The target, a bacterial RusA family crossover junction endodeoxyribonuclease: MIRPTDLTFAVSFPPSVNHYWRHVALPLKRTTARGKQAFRVQALISADGRKYKQTVCREVMAQNAQYRLSARVRMFVALYPPDRRRRDVDNYAKALLDSLVEAGVLADDSQVDDLRLVWCAATPGGRAVVTIRPIPAAPEQGVLV

The starting design, a 79-residue minibinder: MKVKMYMVVGLDSKGNEDFLGMVQVYDDDDIKSFNPRIIYKEVSPKEVEELLEKIDELVLVVYVNGKEEKIKIKGKKKQ

Computed backbone of the complex, before any changes:
Amino acid sequence: MIRPTDLTFAVSFPPSVNHYWRHVALPLKRTTARGKQAFRVQALISADGRKYKQTVCREVMAQNAQYRLSARVRMFVALYPPDRRRRDVDNYAKALLDSLVEAGVLADDSQVDDLRLVWCAATPGGRAVVTIRPIPAAPEQGVLV
Amino acid sequence: MKVKMYMVVGLDSKGNEDFLGMVQVYDDDDIKSFNPRIIYKEVSPKEVEELLEKIDELVLVVYVNGKEEKIKIKGKKKQ
Repeated sequence: MIRPTDLTFAVSFPPSVNHYWRHVALPLKRTTARGKQAFRVQALISADGRKYKQTVCREVMAQNAQYRLSARVRMFVALYPPDRRRRDVDNYAKALLDSLVEAGVLADDSQVDDLRLVWCAATPGGRAVVTIRPIPAAPEQGVLV
Repeated sequence: MKVKMYMVVGLDSKGNEDFLGMVQVYDDDDIKSFNPRIIYKEVSPKEVEELLEKIDELVLVVYVNGKEEKIKIKGKKKQ
């Protein structure tokens, strides 16, 4: 159910969350109390994740979809997988959302109150069609749940 | 709301692109003051320096009316 005021665009099929992030020990600019190099374990984007972000940023820019919506939103994602292998649908949301924030579609992924992901037909190369609908602002935010 | 967003890519000596991030530009003059070191939030400081050493040219990319436009930034190869 798409309305004329909805934001709709297409992007490349996302990598799974497990291929989008990597976890690394990063050196800090300080030492531990024992005088050794201090580290912090952080989730960083993988090389494949950086490539996906670049691709999405280009696709969003080419479609003039850099709205940087600040309202709370409902998001609908039609996922067209590249083949018919089994995939857990929830593994494909994080890379997409992070990339849409990077690309300037959203200000922050926490503004997505309602996210629907739907598997569609397998399509060579894969694709994701994103539809975003703002949620009415002031009187609804206290009743959202 | 409208946001002027530029994609920042580095080009190596062979012209291969390395994605560095996105920056917001509120007017056309913001480009002149761009410092690539401040956009690397998702990599370590060491990785930033390693990436910058490989880059011969830094390019800002934007699409205008469906066309890709690139803006070269000077000063990338100096010590």

The site centred on a helical stretch of the target, where Cys57, Met61 and Ala62 lay among the polar Arg50, Lys53, Gln54 and Arg58. It also took in the target's Glu102, a loop bearing Gln66 and Arg68, and strands carrying Trp21, Arg22, Leu44 and Ile45. All structures and binding effects here were computed, not measured, and may be mistaken.

Each trial edited the reference, meaning the best design so far, initially the starting one.

## Trial 1: F19I/Y63M

As far as binding the target went, F19I/Y63M was predicted to be strongly detrimental. On the binder's second strand, Phe19 had rested against target Lys53, Gln54, Cys57 and Glu102, with a backbone hydrogen bond to Arg50. On its third, Tyr63 had covered target Arg58, Met61 and Ala62. The variant could not be placed reliably. Broad aromatic rings may suit this surface better than aliphatic chains, but neither edit was tested alone.

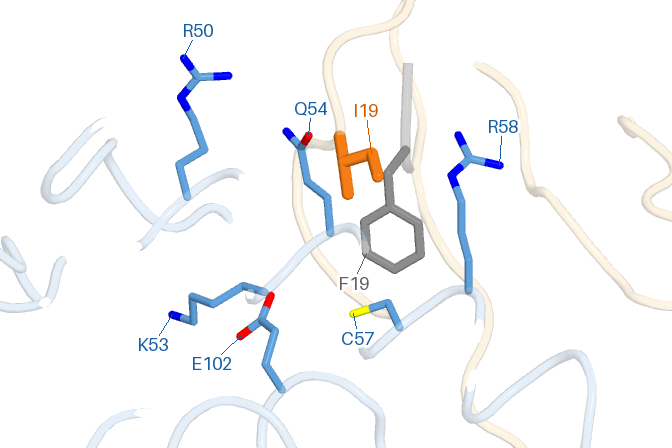
F19I, with the old side chain gray, the new one orange, and target Arg50, Lys53, Gln54, Cys57, Arg58 and Glu102 blue. These views use one predicted model apiece and draw its polar contacts as dashes; the discussion ignores those that don't recur across predictions.

## Trial 2: F19D/Q24Y

The predicted effect of F19D/Q24Y was very unfavorable for binding, and no dependable complex emerged. Aspartate replaced the binder's Phe19 ring with a short acid, plausibly losing packing and repelling target Glu102. Binder Gln24, on the same strand, had only grazed target Arg68, though a tyrosine there may also have mattered.

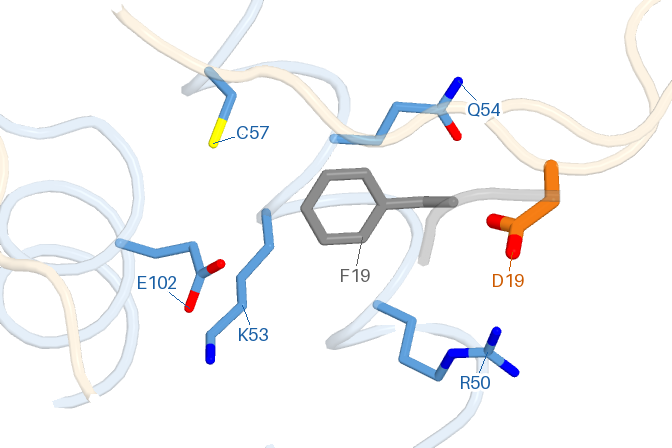
F19D overlaid on the reference pose, with target Arg50, Lys53, Gln54, Cys57 and Glu102.

## Trial 3: M5R/L60F

Against the target, M5R/L60F was computed to be favorable and became the reference. On the binder's first strand, Met5 had only brushed target Met61 and Gln66. Arg5 hydrogen-bonded to the backbone of target Glu102 and lay against target Arg68 despite their like charges. Binder Val9 also gained contact with target Gln54. Position 60, on the binder's third strand, made no lasting target contact before or after. The new hydrogen bond may have helped, but the edits were not separated.

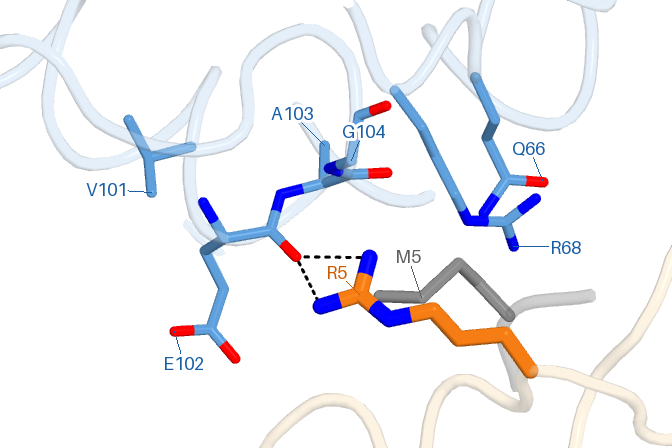
M5R with target Gln66, Arg68, Glu102 and Ala103.

## Trial 4: E47D/V62D

For target binding, E47D/V62D was predicted to be severely detrimental, leaving the binder's placement uncertain. Glu47, in the binder's second helix, had formed a salt bridge with target Arg22, which the shorter aspartate might not reach. Binder Val62 had scarcely met target Met61, but aspartate favors strands much less than valine and could have unsettled the third strand.

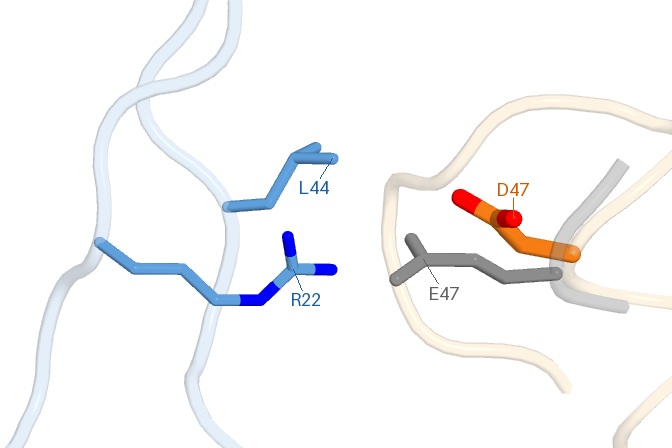
E47D overlaid on the reference pose, with target Arg22 and Leu44.

## Trial 5: R37D

The modelled effect of R37D was highly unfavorable for binding, with no credible bound arrangement. Arg37, in a binder loop, had held no steady contact with the target, so contacts did not explain the loss. Reversing its charge may have disturbed the binder's own structure.

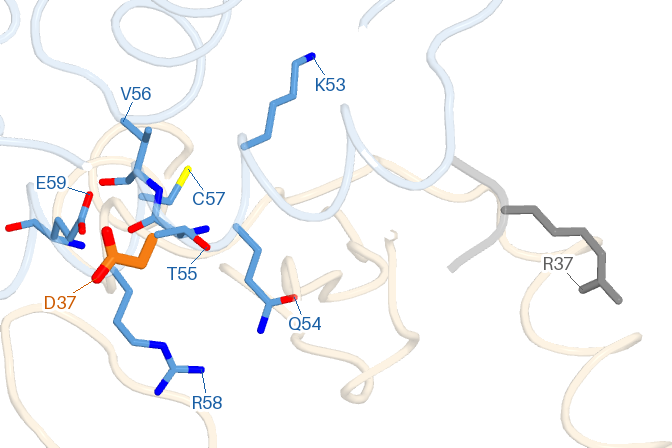
R37D overlaid on the reference pose, with target residues Lys53 through Glu59.

## Trial 6: K76V

Against the target, K76V was predicted to be favorable and was carried forward. Neither lysine nor valine at this binder loop position engaged the target consistently, leaving the gain unexplained.

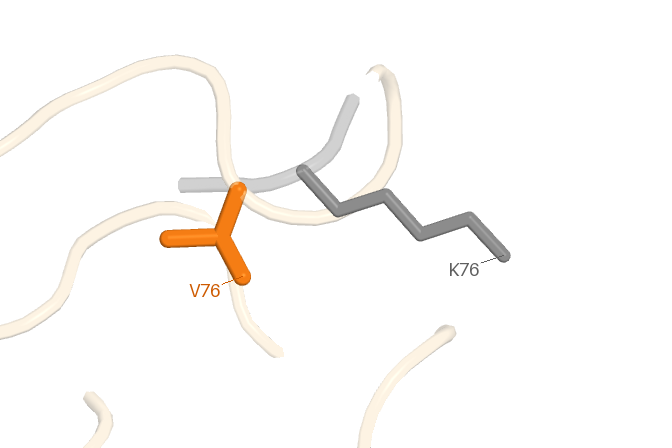
K76V, with no target residue near enough to draw.

## Trial 7: Y40Q/E42N/L51G

As far as predicted binding went, Y40Q/E42N/L51G was beneficial, and all three edits entered the reference. Binder loop residue Glu42 had packed against target Ile45 and shared a backbone-to-backbone hydrogen bond with it. Its charge paired with target Lys53 but also sat near target Asp98. Asn42 gave up the salt bridge, kept both Ile45 interactions and added packing on target Trp21 and Leu44. A neutral amide may have settled more easily beside the acidic Asp98.

Binder residue 40, also in a loop, skimmed target Arg50 before and after, while Gly51 in the second helix lost leucine's faint contact with that arginine. This trial alone could not apportion the gain.

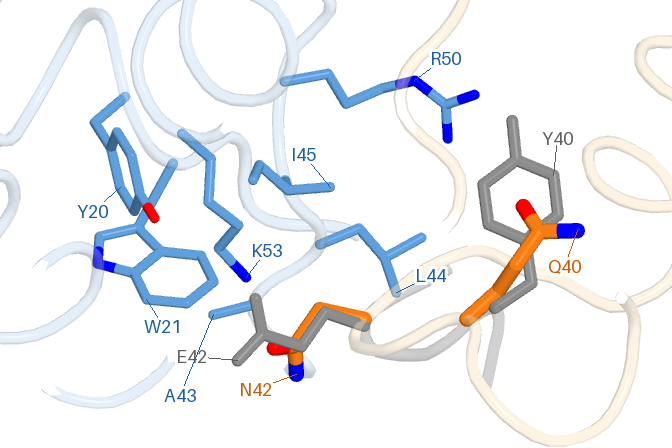
E42N and Y40Q with target Trp21, Leu44, Ile45, Arg50 and Lys53.

## Trial 8: R5E/E17D

The computed effect of R5E/E17D was strongly unfavorable for binding. Binder Glu5 replaced a like-charge contact with a salt bridge to target Arg68 and hydrogen-bonded to target Gln66. On the binder's second strand, Asp17 kept Glu17's hydrogen bond to target Gln54 but lost its salt bridge to Arg58, presumably for lack of reach. Either edit could have been costly, and a new charge pair did not guarantee improvement.

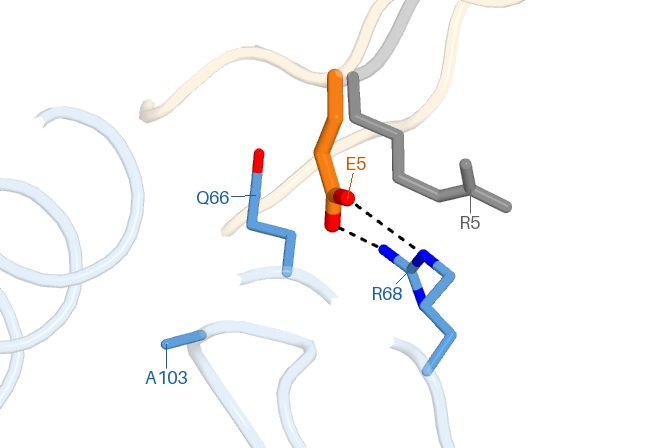
R5E with target Gln66, Arg68 and Ala103.

## Trial 9: Q24K/G51L

Against the target, Q24K/G51L was modelled as unfavorable. Binder position 24 had no persistent target contact with either side chain, while the restored Leu51 leaned on target Arg50. Elsewhere, binder Lys41 lost its salt bridge to target Glu102, and binder Tyr63 came off target Arg58. The added bulk may have shifted the binder.

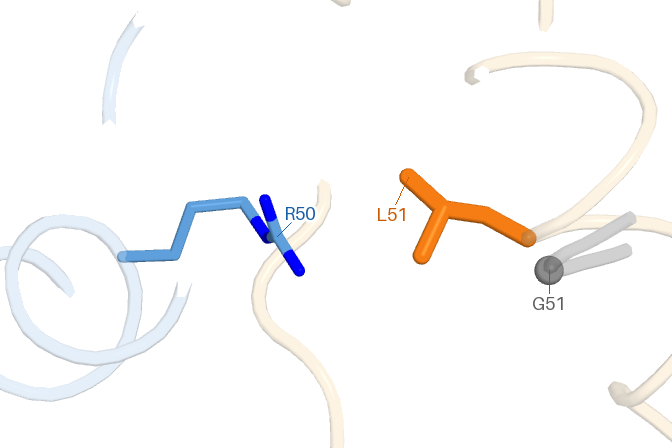
G51L with target Arg50.

## Trial 10: F60L/E69K

Where binding was concerned, F60L/E69K was predicted to be very detrimental. Neither position, on the binder's third and fourth strands respectively, held the target before or after. Yet binder Lys41 lost its bridge to target Glu102, and binder Asn42 its packing on target Ile45. This suggested an indirect effect through the binder's fold, from either edit or both.

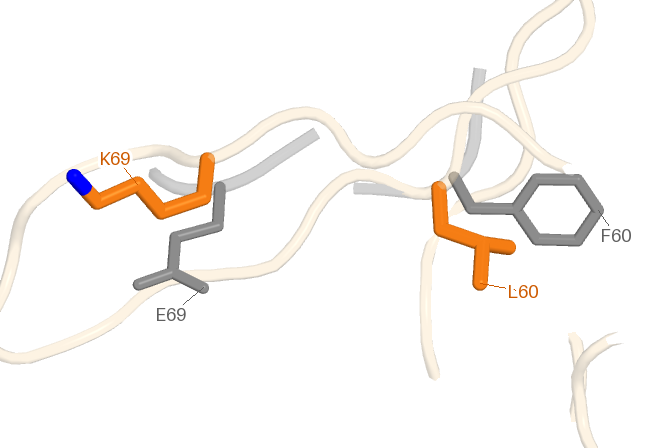
F60L and E69K, with no target residue near enough to draw.

## Trial 11: Q40Y

The predicted effect of Q40Y was unfavorable for binding. Both side chains only grazed target Arg50, but with tyrosine, binder Val43 gained packing on that arginine while binder Tyr63 lost contact with target Arg58. This single reversal supported glutamine at position 40, perhaps through the way the loop seated the binder.

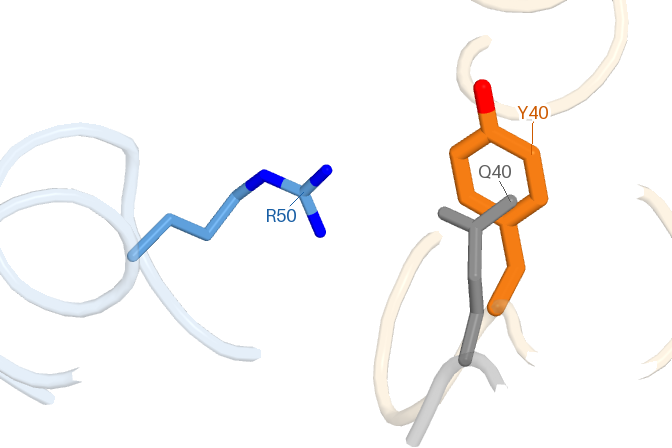
Q40Y with target Arg50.

## Trial 12: R5V/M7E/F19L

Against the target, R5V/M7E/F19L was computed to be highly unfavorable and gave no trustworthy pose. Met7, on the binder's first strand, had nestled among target Gln54, Cys57, Arg58 and Met61, where burying a glutamate would probably be costly. The binder also lost Arg5, which had lain along target Arg68, and the Phe19 ring beside target Cys57, so no single cause could be assigned.

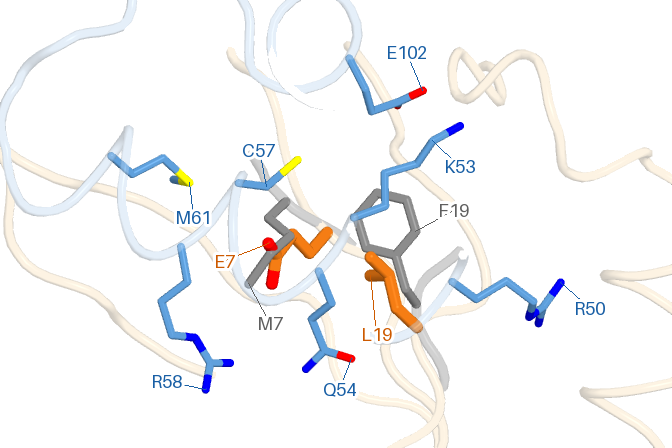
F19L and M7E overlaid on the reference pose, with target Lys53, Gln54, Cys57, Arg58, Met61 and Glu102.

## Trial 13: M7E/M22I

For target binding, M7E/M22I was expected to be severely detrimental, and the complex could not be modelled with confidence. Met22, on the binder's second strand, had touched target Cys57 and Glu102, with a backbone hydrogen bond to the latter. Branched isoleucine may have fitted less well than flexible methionine, while binder Glu7 again brought charge to a partly nonpolar patch.

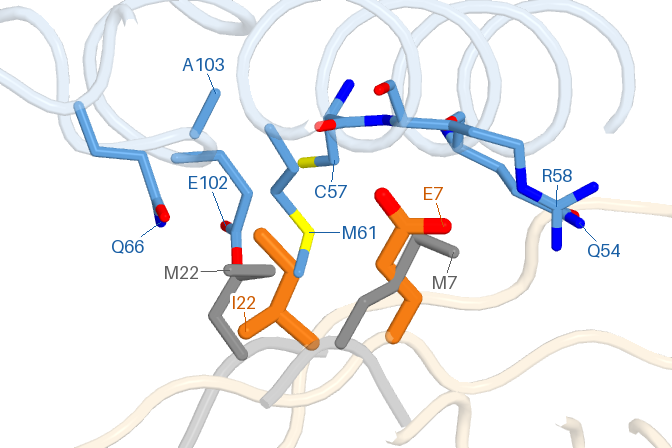
M7E and M22I overlaid on the reference pose, with target Gln54, Cys57, Arg58, Met61 and Glu102.

## Trial 14: G51L

The modelled effect of G51L alone was very unfavorable for binding. Binder Leu51 packed against target Arg50, where glycine had made no regular contact, so the contacts offered no clear reason for the loss. The drop was larger than in trial 9, suggesting that Q24K had not been the problem there.

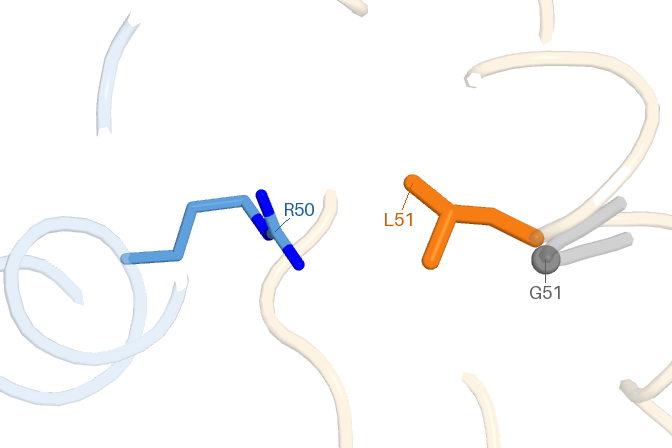
G51L with target Arg50.

## Trial 15: E17N/Y63L

Against the target, E17N/Y63L was predicted to be strongly unfavorable, with no convincing placement. Neutral asparagine could not reproduce the salt bridge from binder Glu17 to target Arg58, and leucine offered less surface than binder Tyr63 had laid over target Arg58, Met61 and Ala62. Both edits may have loosened the hold on the same arginine.

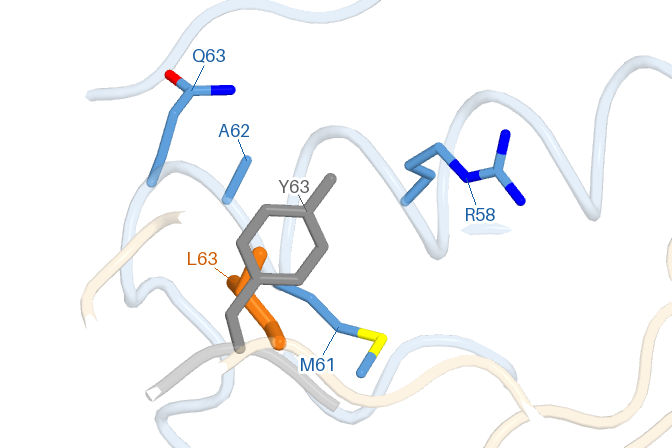
Y63L overlaid on the reference pose, with target Arg58, Met61, Ala62 and Gln63.

## Trial 16: M22E/K41R

As far as computed binding went, M22E/K41R was highly detrimental, and the pose was unresolved. Binder Met22 had packed against target Cys57 and Glu102, and a glutamate there would probably repel the latter. Arginine kept the charge with which binder loop residue Lys41 had paired with target Glu102, making M22E the likelier, though unproven, cause.

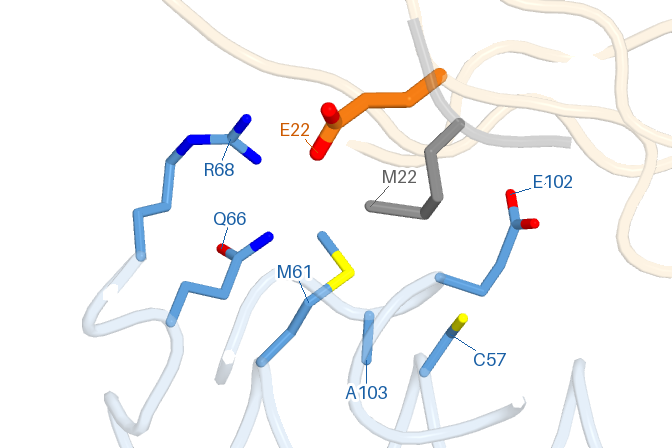
M22E overlaid on the reference pose, with target Cys57, Met61, Arg68 and Glu102.

## What the target wants from a binder

The best design came from trial 7. It carried M5R/Y40Q/E42N/L51G/L60F/K76V, had a confidently modelled interface and was predicted to bind far better than the start.

Its sequence: MKVKRYMVVGLDSKGNEDFLGMVQVYDDDDIKSFNPRIIQKNVSPKEVEEGLEKIDELVFVVYVNGKEEKIKIKGVKKQ

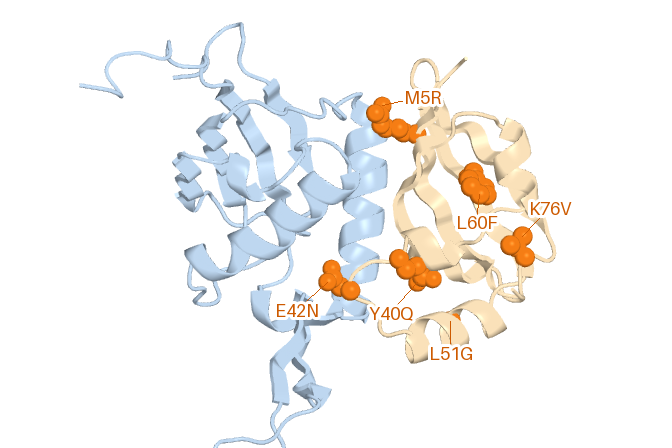
The whole final complex, with the target pale blue, the binder pale orange and side chains that differ from the start as orange spheres.

The predictions favored a nonpolar centre on the binder, with methionines at 7 and 22 and aromatic rings at 19 and 63 covering the target helix around Cys57 and Met61. Around it, binder Glu17 and Glu68 paired with target Arg58, binder Asp18 with target Arg50, binder Glu47 with target Arg22, and binder Lys41 with target Glu102. The favored binder also placed a long Arg5 beside target Arg68 and a neutral Asn42 against target Trp21, Leu44 and Ile45. These preferences rested on contacts and combined edits. Single edits supported only the binder's Arg37, Gln40, Gly51 and Val76, all with little or no target contact.

The predictions disfavored variants that put acids at binder positions 7, 19 or 22, replaced the rings at 19 or 63, or shortened the glutamates at 17 or 47. They also went against aspartate at 37, tyrosine at 40 and leucine at 51, even though that leucine added a contact.